# Shaping a minibinder against OsmC

An exposed β-strand poses a double chemical problem: its backbone offers hydrogen bonds that demand precise alignment, while its side chains mix greasy patches with charges. The osmotically inducible protein OsmC from the TACK group presents such a strand, and this 82-residue minibinder lays its own fourth strand alongside it. Every structure and outcome here comes from computation, and none from an experiment.

Target sequence: MQTYPSAVVKRVTEKLHSAARLVKDFRIIVDDGRAHSVCLDLQPDLGNDMGPSALELCVMSYGGCFASIFALTAKRMRIPLKALEVSVVAVKSDDEETLTEARMEIRVTADASVQRIQKMVRLTFENCPVGILFEKAGVKTDYVLITKE

Starting binder: DNDPDFFIIVNHAKALKEDPEKWMKDNVEHMKKYVKKKAGEGVDKVEVSKEPKIEGNKLYINLELKDKKGKVLYEALIVITA

Folding the sequences together gives this model.
């Protein structure tokens, strides 16, 4: 008897789009199918430095994702966020030809204990899709959290 | 501004698994200098405020950044993955 499968997954999927168009030399316009675009380029040995490289954009997306999820987490925890700055430095390994390590600097001004802010940081790493992708890829992330009231 | 000190500290963190207490002794002053540089003006002293803690593959180092009068201006937490 074929049972009604409880494994029929009613997945909810979000489809994200990227369309890249070569403009000139190595300058590329990438859009998201939603009327937003980014200009990419290579540095002067090959390109004209008219935008970040694709790998640089990847690192920028990590910092941006973390900042967005952190701000959302602060709202959910009812913590008024006075200021937030996130920077990421990542290392591209010659041996692996991609990112292998990342350091994140998180500067927060908020009226909350450092313990509450550290909880926000943990929750942010748990819910940051780009950070999860980096972790799954083996990119180790170390961080420094600096807080001020 | 070039800031290689943090990556130098992280590169040495691979020895952290083998002898964490020696690693801390060898690196704590570099960590203090790094955090002081990043925090900004008014900081006179940086002190480790709690015993460093290892949980899983992560080392947690808590620091307080104080002015000349001993008032805590900033708190910092460094998390290093081995």
């Amino acid at each position: 008897m074929q049972t009604y499968p409880s494994a029929v997954v009613k997945r909810v999927t979000e489809k994200l789009h990227s369309a890249a168009r070569l403009v000139k030399d190595f300058r590329i316009i990438v859009d998201d199918g939603r009327a937003h675009s980014v200009c990419l380029d290579l540095q002067p040995d090959l390109g004209n430095d008219m935008g970040p490289s694709a790998l640089e954009l990847c690192v920028m997306s990590y910092g941006g994702c973390f900042a967005s999820i952190f701000a959302l987490t602060a709202k959910r925890m009812r913590i008024p966020l006075k200021a937030l700055e996130v920077s990421v430095v990542a290392v591209k390994s010659d041996d692996e030809e991609t990112l292998t390590e990342a350091r994140m600097e998180i500067r927060v001004t908020a009226d909350a204990s450092v313990q509450r802010i550290q909880k926000m940081v943990r929750l942010t790493f748990e819910n940051c899709p780009v950070g999860i992708l980096f972790e799954k890829a083996g990119v180790k992330t170390d961080y420094v959290l600096i807080t001020k009231e | 501004d070039n800031d290689p000190d943090f990556f130098i500290i992280v590169n040495h963190a691979k020895a952290l698994k083998e002898d964490p207490e020696k690693w801390m002794k060898d690196n704590v002053e570099h960590m203090k200098k790094y955090v002081k540089k990043k925090a900004g003006e008014g900081v006179d002293k940086v002190e480790v405020s709690k015993e460093p803690k290892i949980e899983g593959n992560k080392l947690y180092i808590n620091l307080e950044l104080k002015d000349k009068k001993g008032k805590v201006l900033y708190e910092a937490l460094i998390v290093i993955t081995a």

Residues named up to position 82 belong to the binder, and all higher numbers to the target. Each round mutates the working design, the best variant so far.

## Round 1: I78L

Is I78L expected to increase affinity for the target? No, a large decrease is expected. The binder's Ile78, on the pairing strand, rests against target Val144, whereas the leucine variant cannot be placed reliably. Leucine is just as greasy but lacks a branch at the β-carbon, so a shape that favors strands may be what matters.

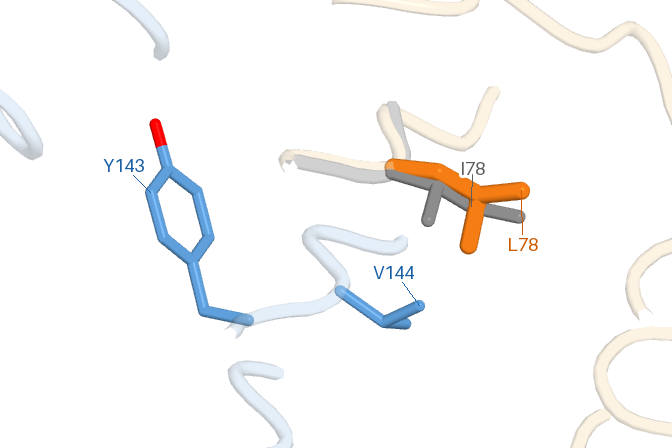
I78L beside target Tyr143 and Val144, with the old side chain gray, the new one orange and target residues blue. The close-ups each come from a single predicted structure, whose polar contacts are dashed; some don't hold up in repeat predictions, and the text doesn't count them.

## Round 2: F7I and Y74F

Does the F7I, Y74F variant show enhanced predicted affinity? No, it is diminished. Binder loop residue Phe7 covers target Val89, Val91 and Arg103, and Tyr74 on the pairing strand meets Ile146 and Lys148. The variant has no dependable binding position, and the effects of the lost ring and the lost hydroxyl cannot be separated here.

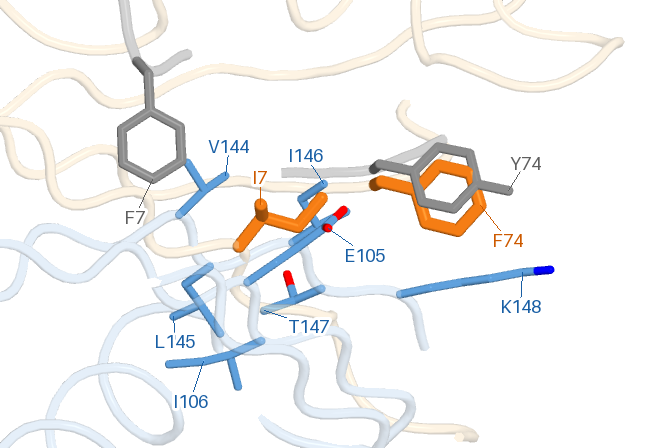
F7I and Y74F, overlaid on the earlier pose, with target Glu105, Val144, Ile146 and Lys148.

## Round 3: Y60H and A82D

Do Y60H and A82D undermine the working design? Yes, predicted binding weakens. Tyr60, on the binder's third strand, only grazes target Gln118, and the terminal Ala82 hydrogen-bonds through its backbone to Lys140. The mutated complex is too uncertain for its contacts to explain the loss.

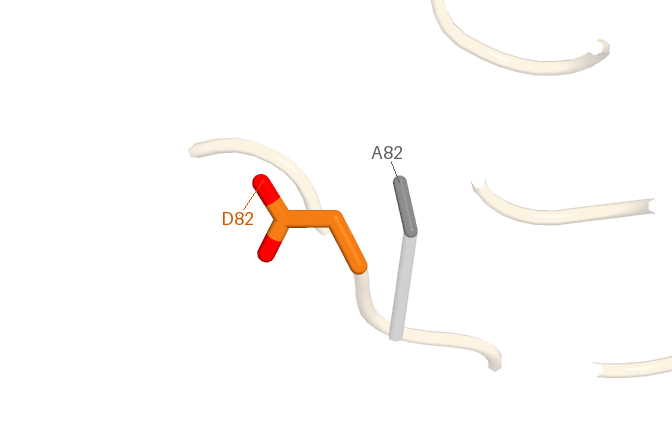
A82D, with no target residue near enough to be drawn.

## Round 4: V79T

Is V79T likely to hurt the interaction? No, it is predicted to help, and it enters the working design. Threonine keeps valine's branched shape, along with its packing and backbone pairing with target Tyr143, and adds a hydrogen bond to that residue's backbone.

Elsewhere, binder Lys58 gains bonds to Thr141 and Asp142, and Asn62 to Gln118, while Val10 and Ile80 leave Asp142. The benefit may therefore be partly indirect.

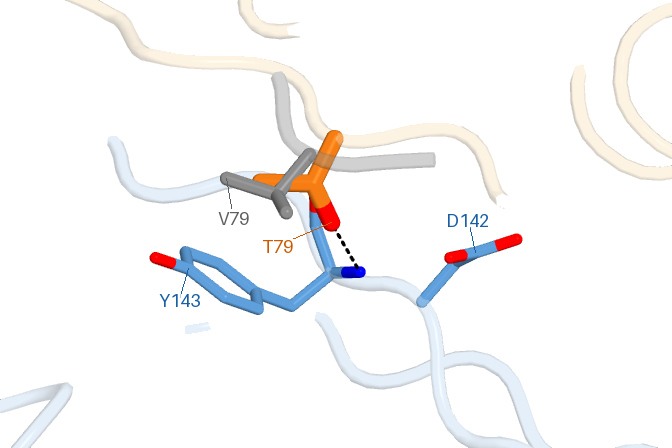
V79T beside target Asp142 and Tyr143.

## Round 5: K58L

Should K58L raise affinity? No, a steep fall is expected. From the binder's third strand, Lys58 hydrogen-bonds to the backbone of target Thr141 and forms a salt bridge with Asp142. Leucine's side chain can do neither, which may be why no convincing complex emerges.

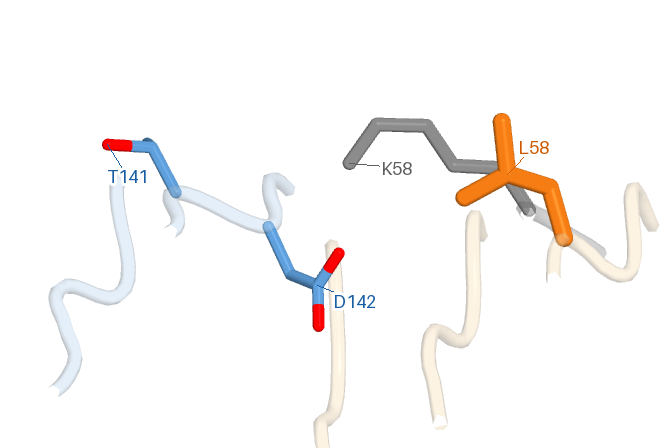
K58L, overlaid on the earlier pose, near target Thr141 and Asp142.

## Round 6: N2L and K58Y

Do N2L and K58Y enhance modelled affinity? No, they greatly diminish it. Binder loop residue Asn2 touches target Val89, but the variant's placement is uncertain. Tyrosine, like leucine, cannot supply the charge that Lys58 offers Asp142, although N2L may share the blame.

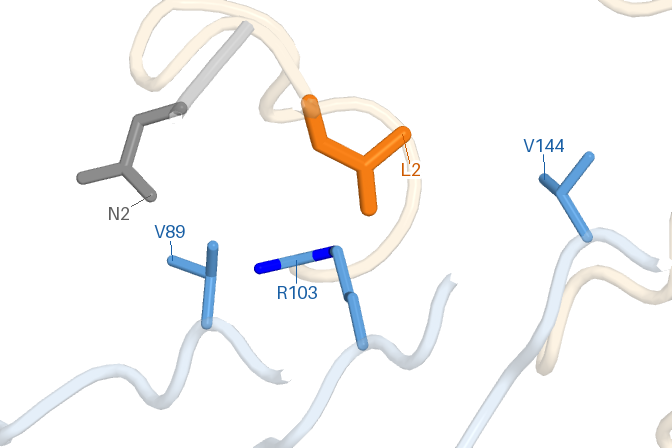
N2L, overlaid on the earlier pose, with target Val89, Arg103 and Val144.

## Round 7: T79M

Does T79M undermine what the working design does well? Yes, severely, according to the prediction. Methionine still pairs with and leans on target Tyr143, but threonine's extra hydrogen bond disappears, and binder Phe6, Phe7 and Val10 lose contacts. Valine also lacks that bond, so the long, unbranched side chain may be an additional liability.

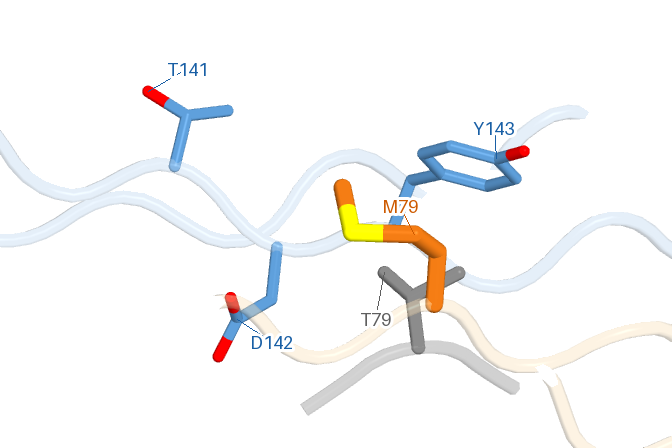
T79M with target Thr141, Asp142 and Tyr143.

## Round 8: I9P and E75T

Are I9P and E75T likely to hurt binding? No, they are predicted to help, and both are carried forward. Neither isoleucine nor proline at binder loop position 9 steadily touches the target. On the pairing strand, Thr75 keeps glutamate's contact with target Val114 and its backbone pairing with Thr147, loses another hydrogen bond to Thr147, and now meets Glu149.

Threonine suits strands and removes a negative charge near Glu149. Proline may stiffen the loop, where Phe7 moves from Val89 and Val91 to Asp142 and Tyr143. Either mutation could account for the gain.

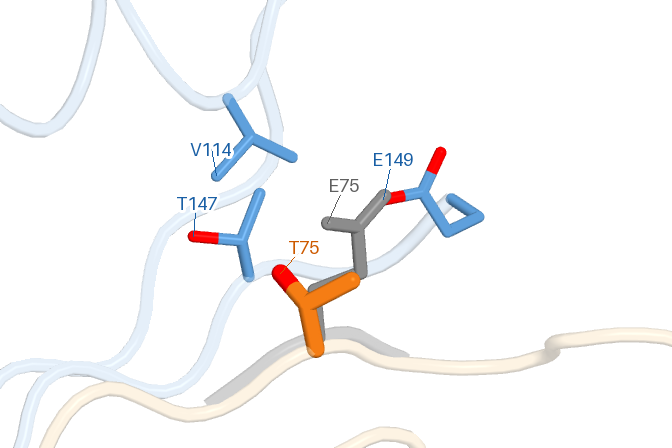
E75T among target Val114, Thr147 and Glu149.

## Round 9: D1E

Is D1E expected to increase affinity? No real change is expected, so Asp1 stays. Both acids carry the same charge at the binder's tip, and neither holds a lasting contact with the target.

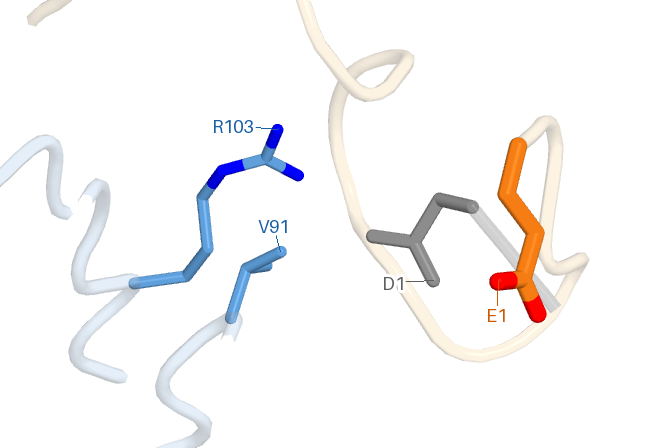
D1E with target Val91 and Arg103.

## Round 10: L73M and A76Q

Does the L73M, A76Q variant show higher predicted affinity? No, it is lower. Met73 preserves leucine's backbone pairing with target Glu149, and Gln76 presses on Ile146, which alanine only brushes. However, the binder shifts, and Phe6 and Phe7 lose contacts. Extra bulk on the strand may come at the loop's expense.

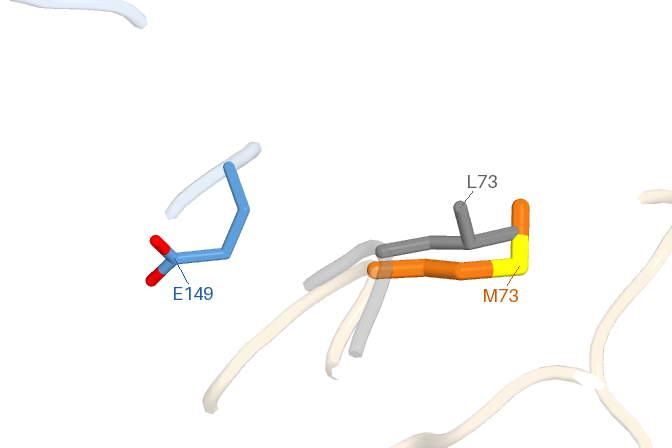
L73M beside target Glu149.

## Round 11: F6Q and Y74D

Do F6Q and Y74D set the working design back? Yes, computed binding is far weaker. In the binder's loop, Gln6 trades phenylalanine's packing against target Val89 and Arg103 for a hydrogen bond to Arg103. Asp74 keeps Lys148 and bonds to the Glu149 backbone, but gives up Ile146 and Thr147, while Leu73 loses its pairing with Glu149. The new polar bonds apparently cannot replace the packing of the two rings.

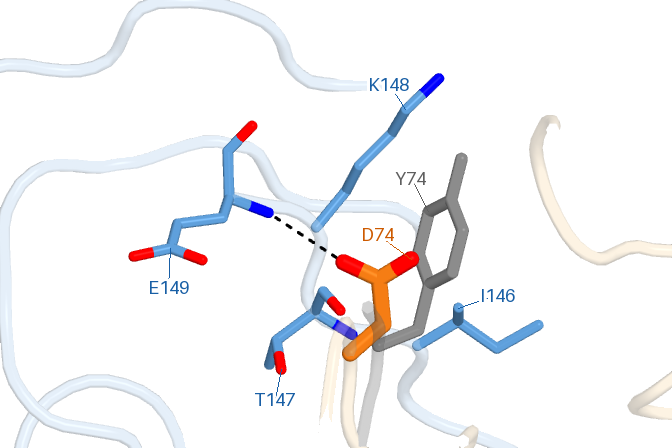
Y74D with target Ile146, Thr147, Lys148 and Glu149.

## Round 12: L77F and I78T

Would L77F and I78T harm the interaction? No, it is predicted to stay about the same, and neither is kept. Binder Phe77 retains leucine's contacts with target Gln118 and Leu145 and also reaches Tyr143, while Thr78 only skims Val144. A gain may offset a loss, or threonine's β-branch may be enough to support the strand.

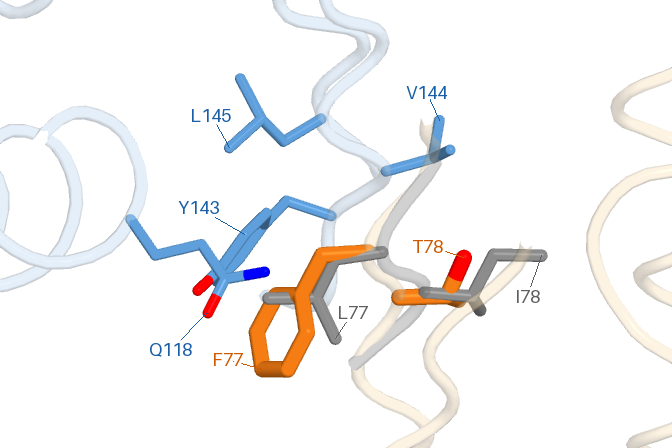
L77F and I78T with target Gln118, Tyr143, Val144 and Leu145.

## Round 13: A76F and T79F

Are A76F and T79F expected to strengthen binding? No, a large drop is expected. Binder Phe76 gains packing against target Val144 and Ile146, but Tyr74 loses Ile146 and Thr147, suggesting that the rings compete for space. Phe79 stays against Tyr143 without threonine's extra hydrogen bond and, like methionine, lacks a β-branch. Either change could be costly.

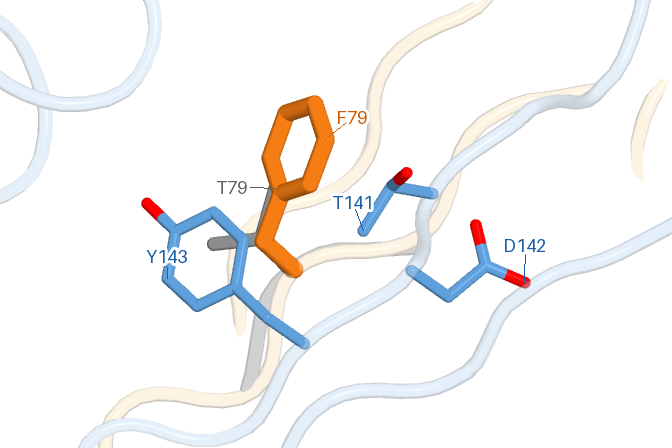
T79F beside target Thr141, Asp142 and Tyr143.

## Round 14: Y74F and T79V

Do Y74F and T79V enhance predicted affinity? Yes, and both join the working design. Binder Phe74 covers target Ile146, Thr147 and Lys148 as tyrosine does. Val79, the starting residue, keeps its pairing and packing with Tyr143 but drops the extra hydrogen bond. Elsewhere, Val10 gains Val91 and Thr81 loses a bond to Asp142.

These contacts do not clearly explain the improvement, though shedding two hydroxyls may make the surface easier to bury. Comparison with rounds 2 and 4 suggests that a mutation's value depends on the sequence around it.

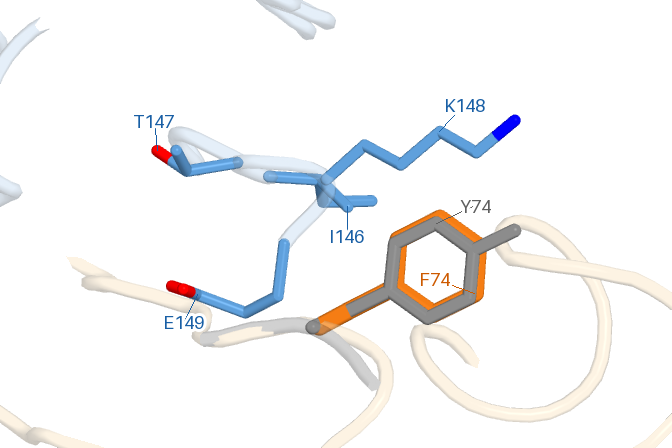
Y74F with target Ile146, Thr147, Lys148 and Glu149.

## Round 15: I8F and I78Q

Do I8F and I78Q undermine the working design? Yes, modelled affinity falls. Binder loop residue Ile8 lies against target Arg103 and Asp142, whereas Phe8 finds no stable partner. Gln78 still touches Val144, but puts a polar side chain without a β-branch against a greasy one. Both changes plausibly contribute.

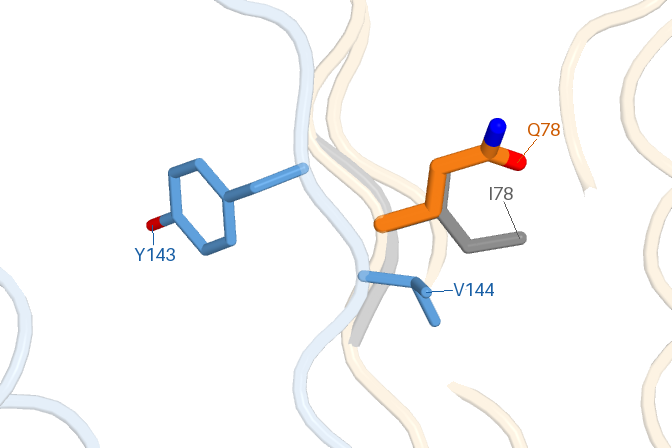
I78Q beside target Tyr143 and Val144.

## Round 16: H12Y and A82L

Are H12Y and A82L likely to hurt? No, predicted binding is comparable, and the working design stands. In the binder's first helix, His12 hydrogen-bonds to target Arg103 and Asp142, while Tyr12 bonds to Lys140 and Asp142. Leu82 loses alanine's backbone bond to Lys140, but Thr81 picks one up, so the exchanges seem to balance.

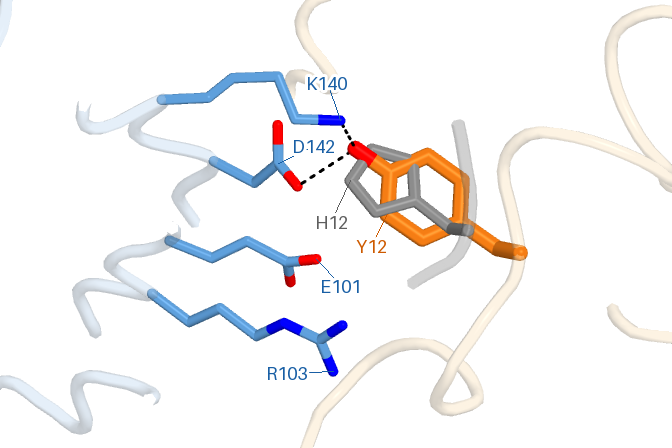
H12Y among target Glu101, Arg103, Lys140 and Asp142.

## What this target wants from a binder

The best design comes from round 14. It carries I9P, Y74F and E75T, and its predicted binding is far better than that of the start.

Final binder: DNDPDFFIPVNHAKALKEDPEKWMKDNVEHMKKYVKKKAGEGVDKVEVSKEPKIEGNKLYINLELKDKKGKVLFTALIVITA

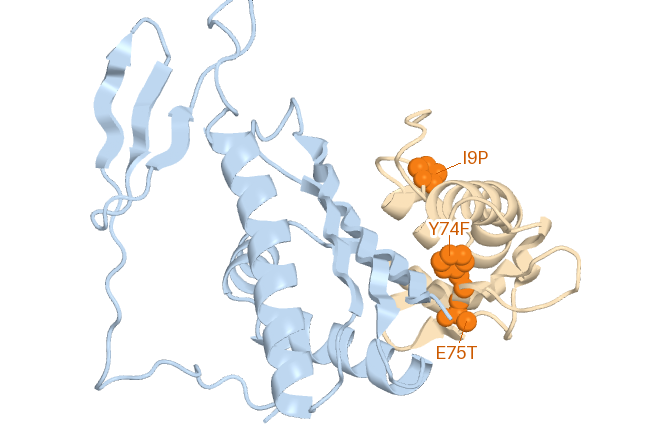
The whole final complex, with the target pale blue, the binder pale orange and side chains that differ from the start as orange spheres.

The predictions favor a binder strand whose positions 73, 75, 77 and 79 pair with the backbone of target Glu149, Thr147, Leu145 and Tyr143. They prefer β-branched side chains along it: isoleucine at 78 against Val144, valine or threonine at 79, and threonine at 75, which is tested only alongside Pro9. The best variants also keep an aromatic ring at 74 over Ile146 and Lys148, and a small residue at 76.

Beside the strand, the favored binder spreads Phe6, Phe7 and Ile8 across the target's valines, Arg103 and Asp142, with His12 adding hydrogen bonds.

The predictions argue against leucine at 78 and methionine at 79. They also disfavor replacing Lys58, although its salt bridge is absent from the final interface. Bulk at 76 and polar replacements for the rings at 6 and 74 look unfavorable too, but that evidence comes only from paired mutations.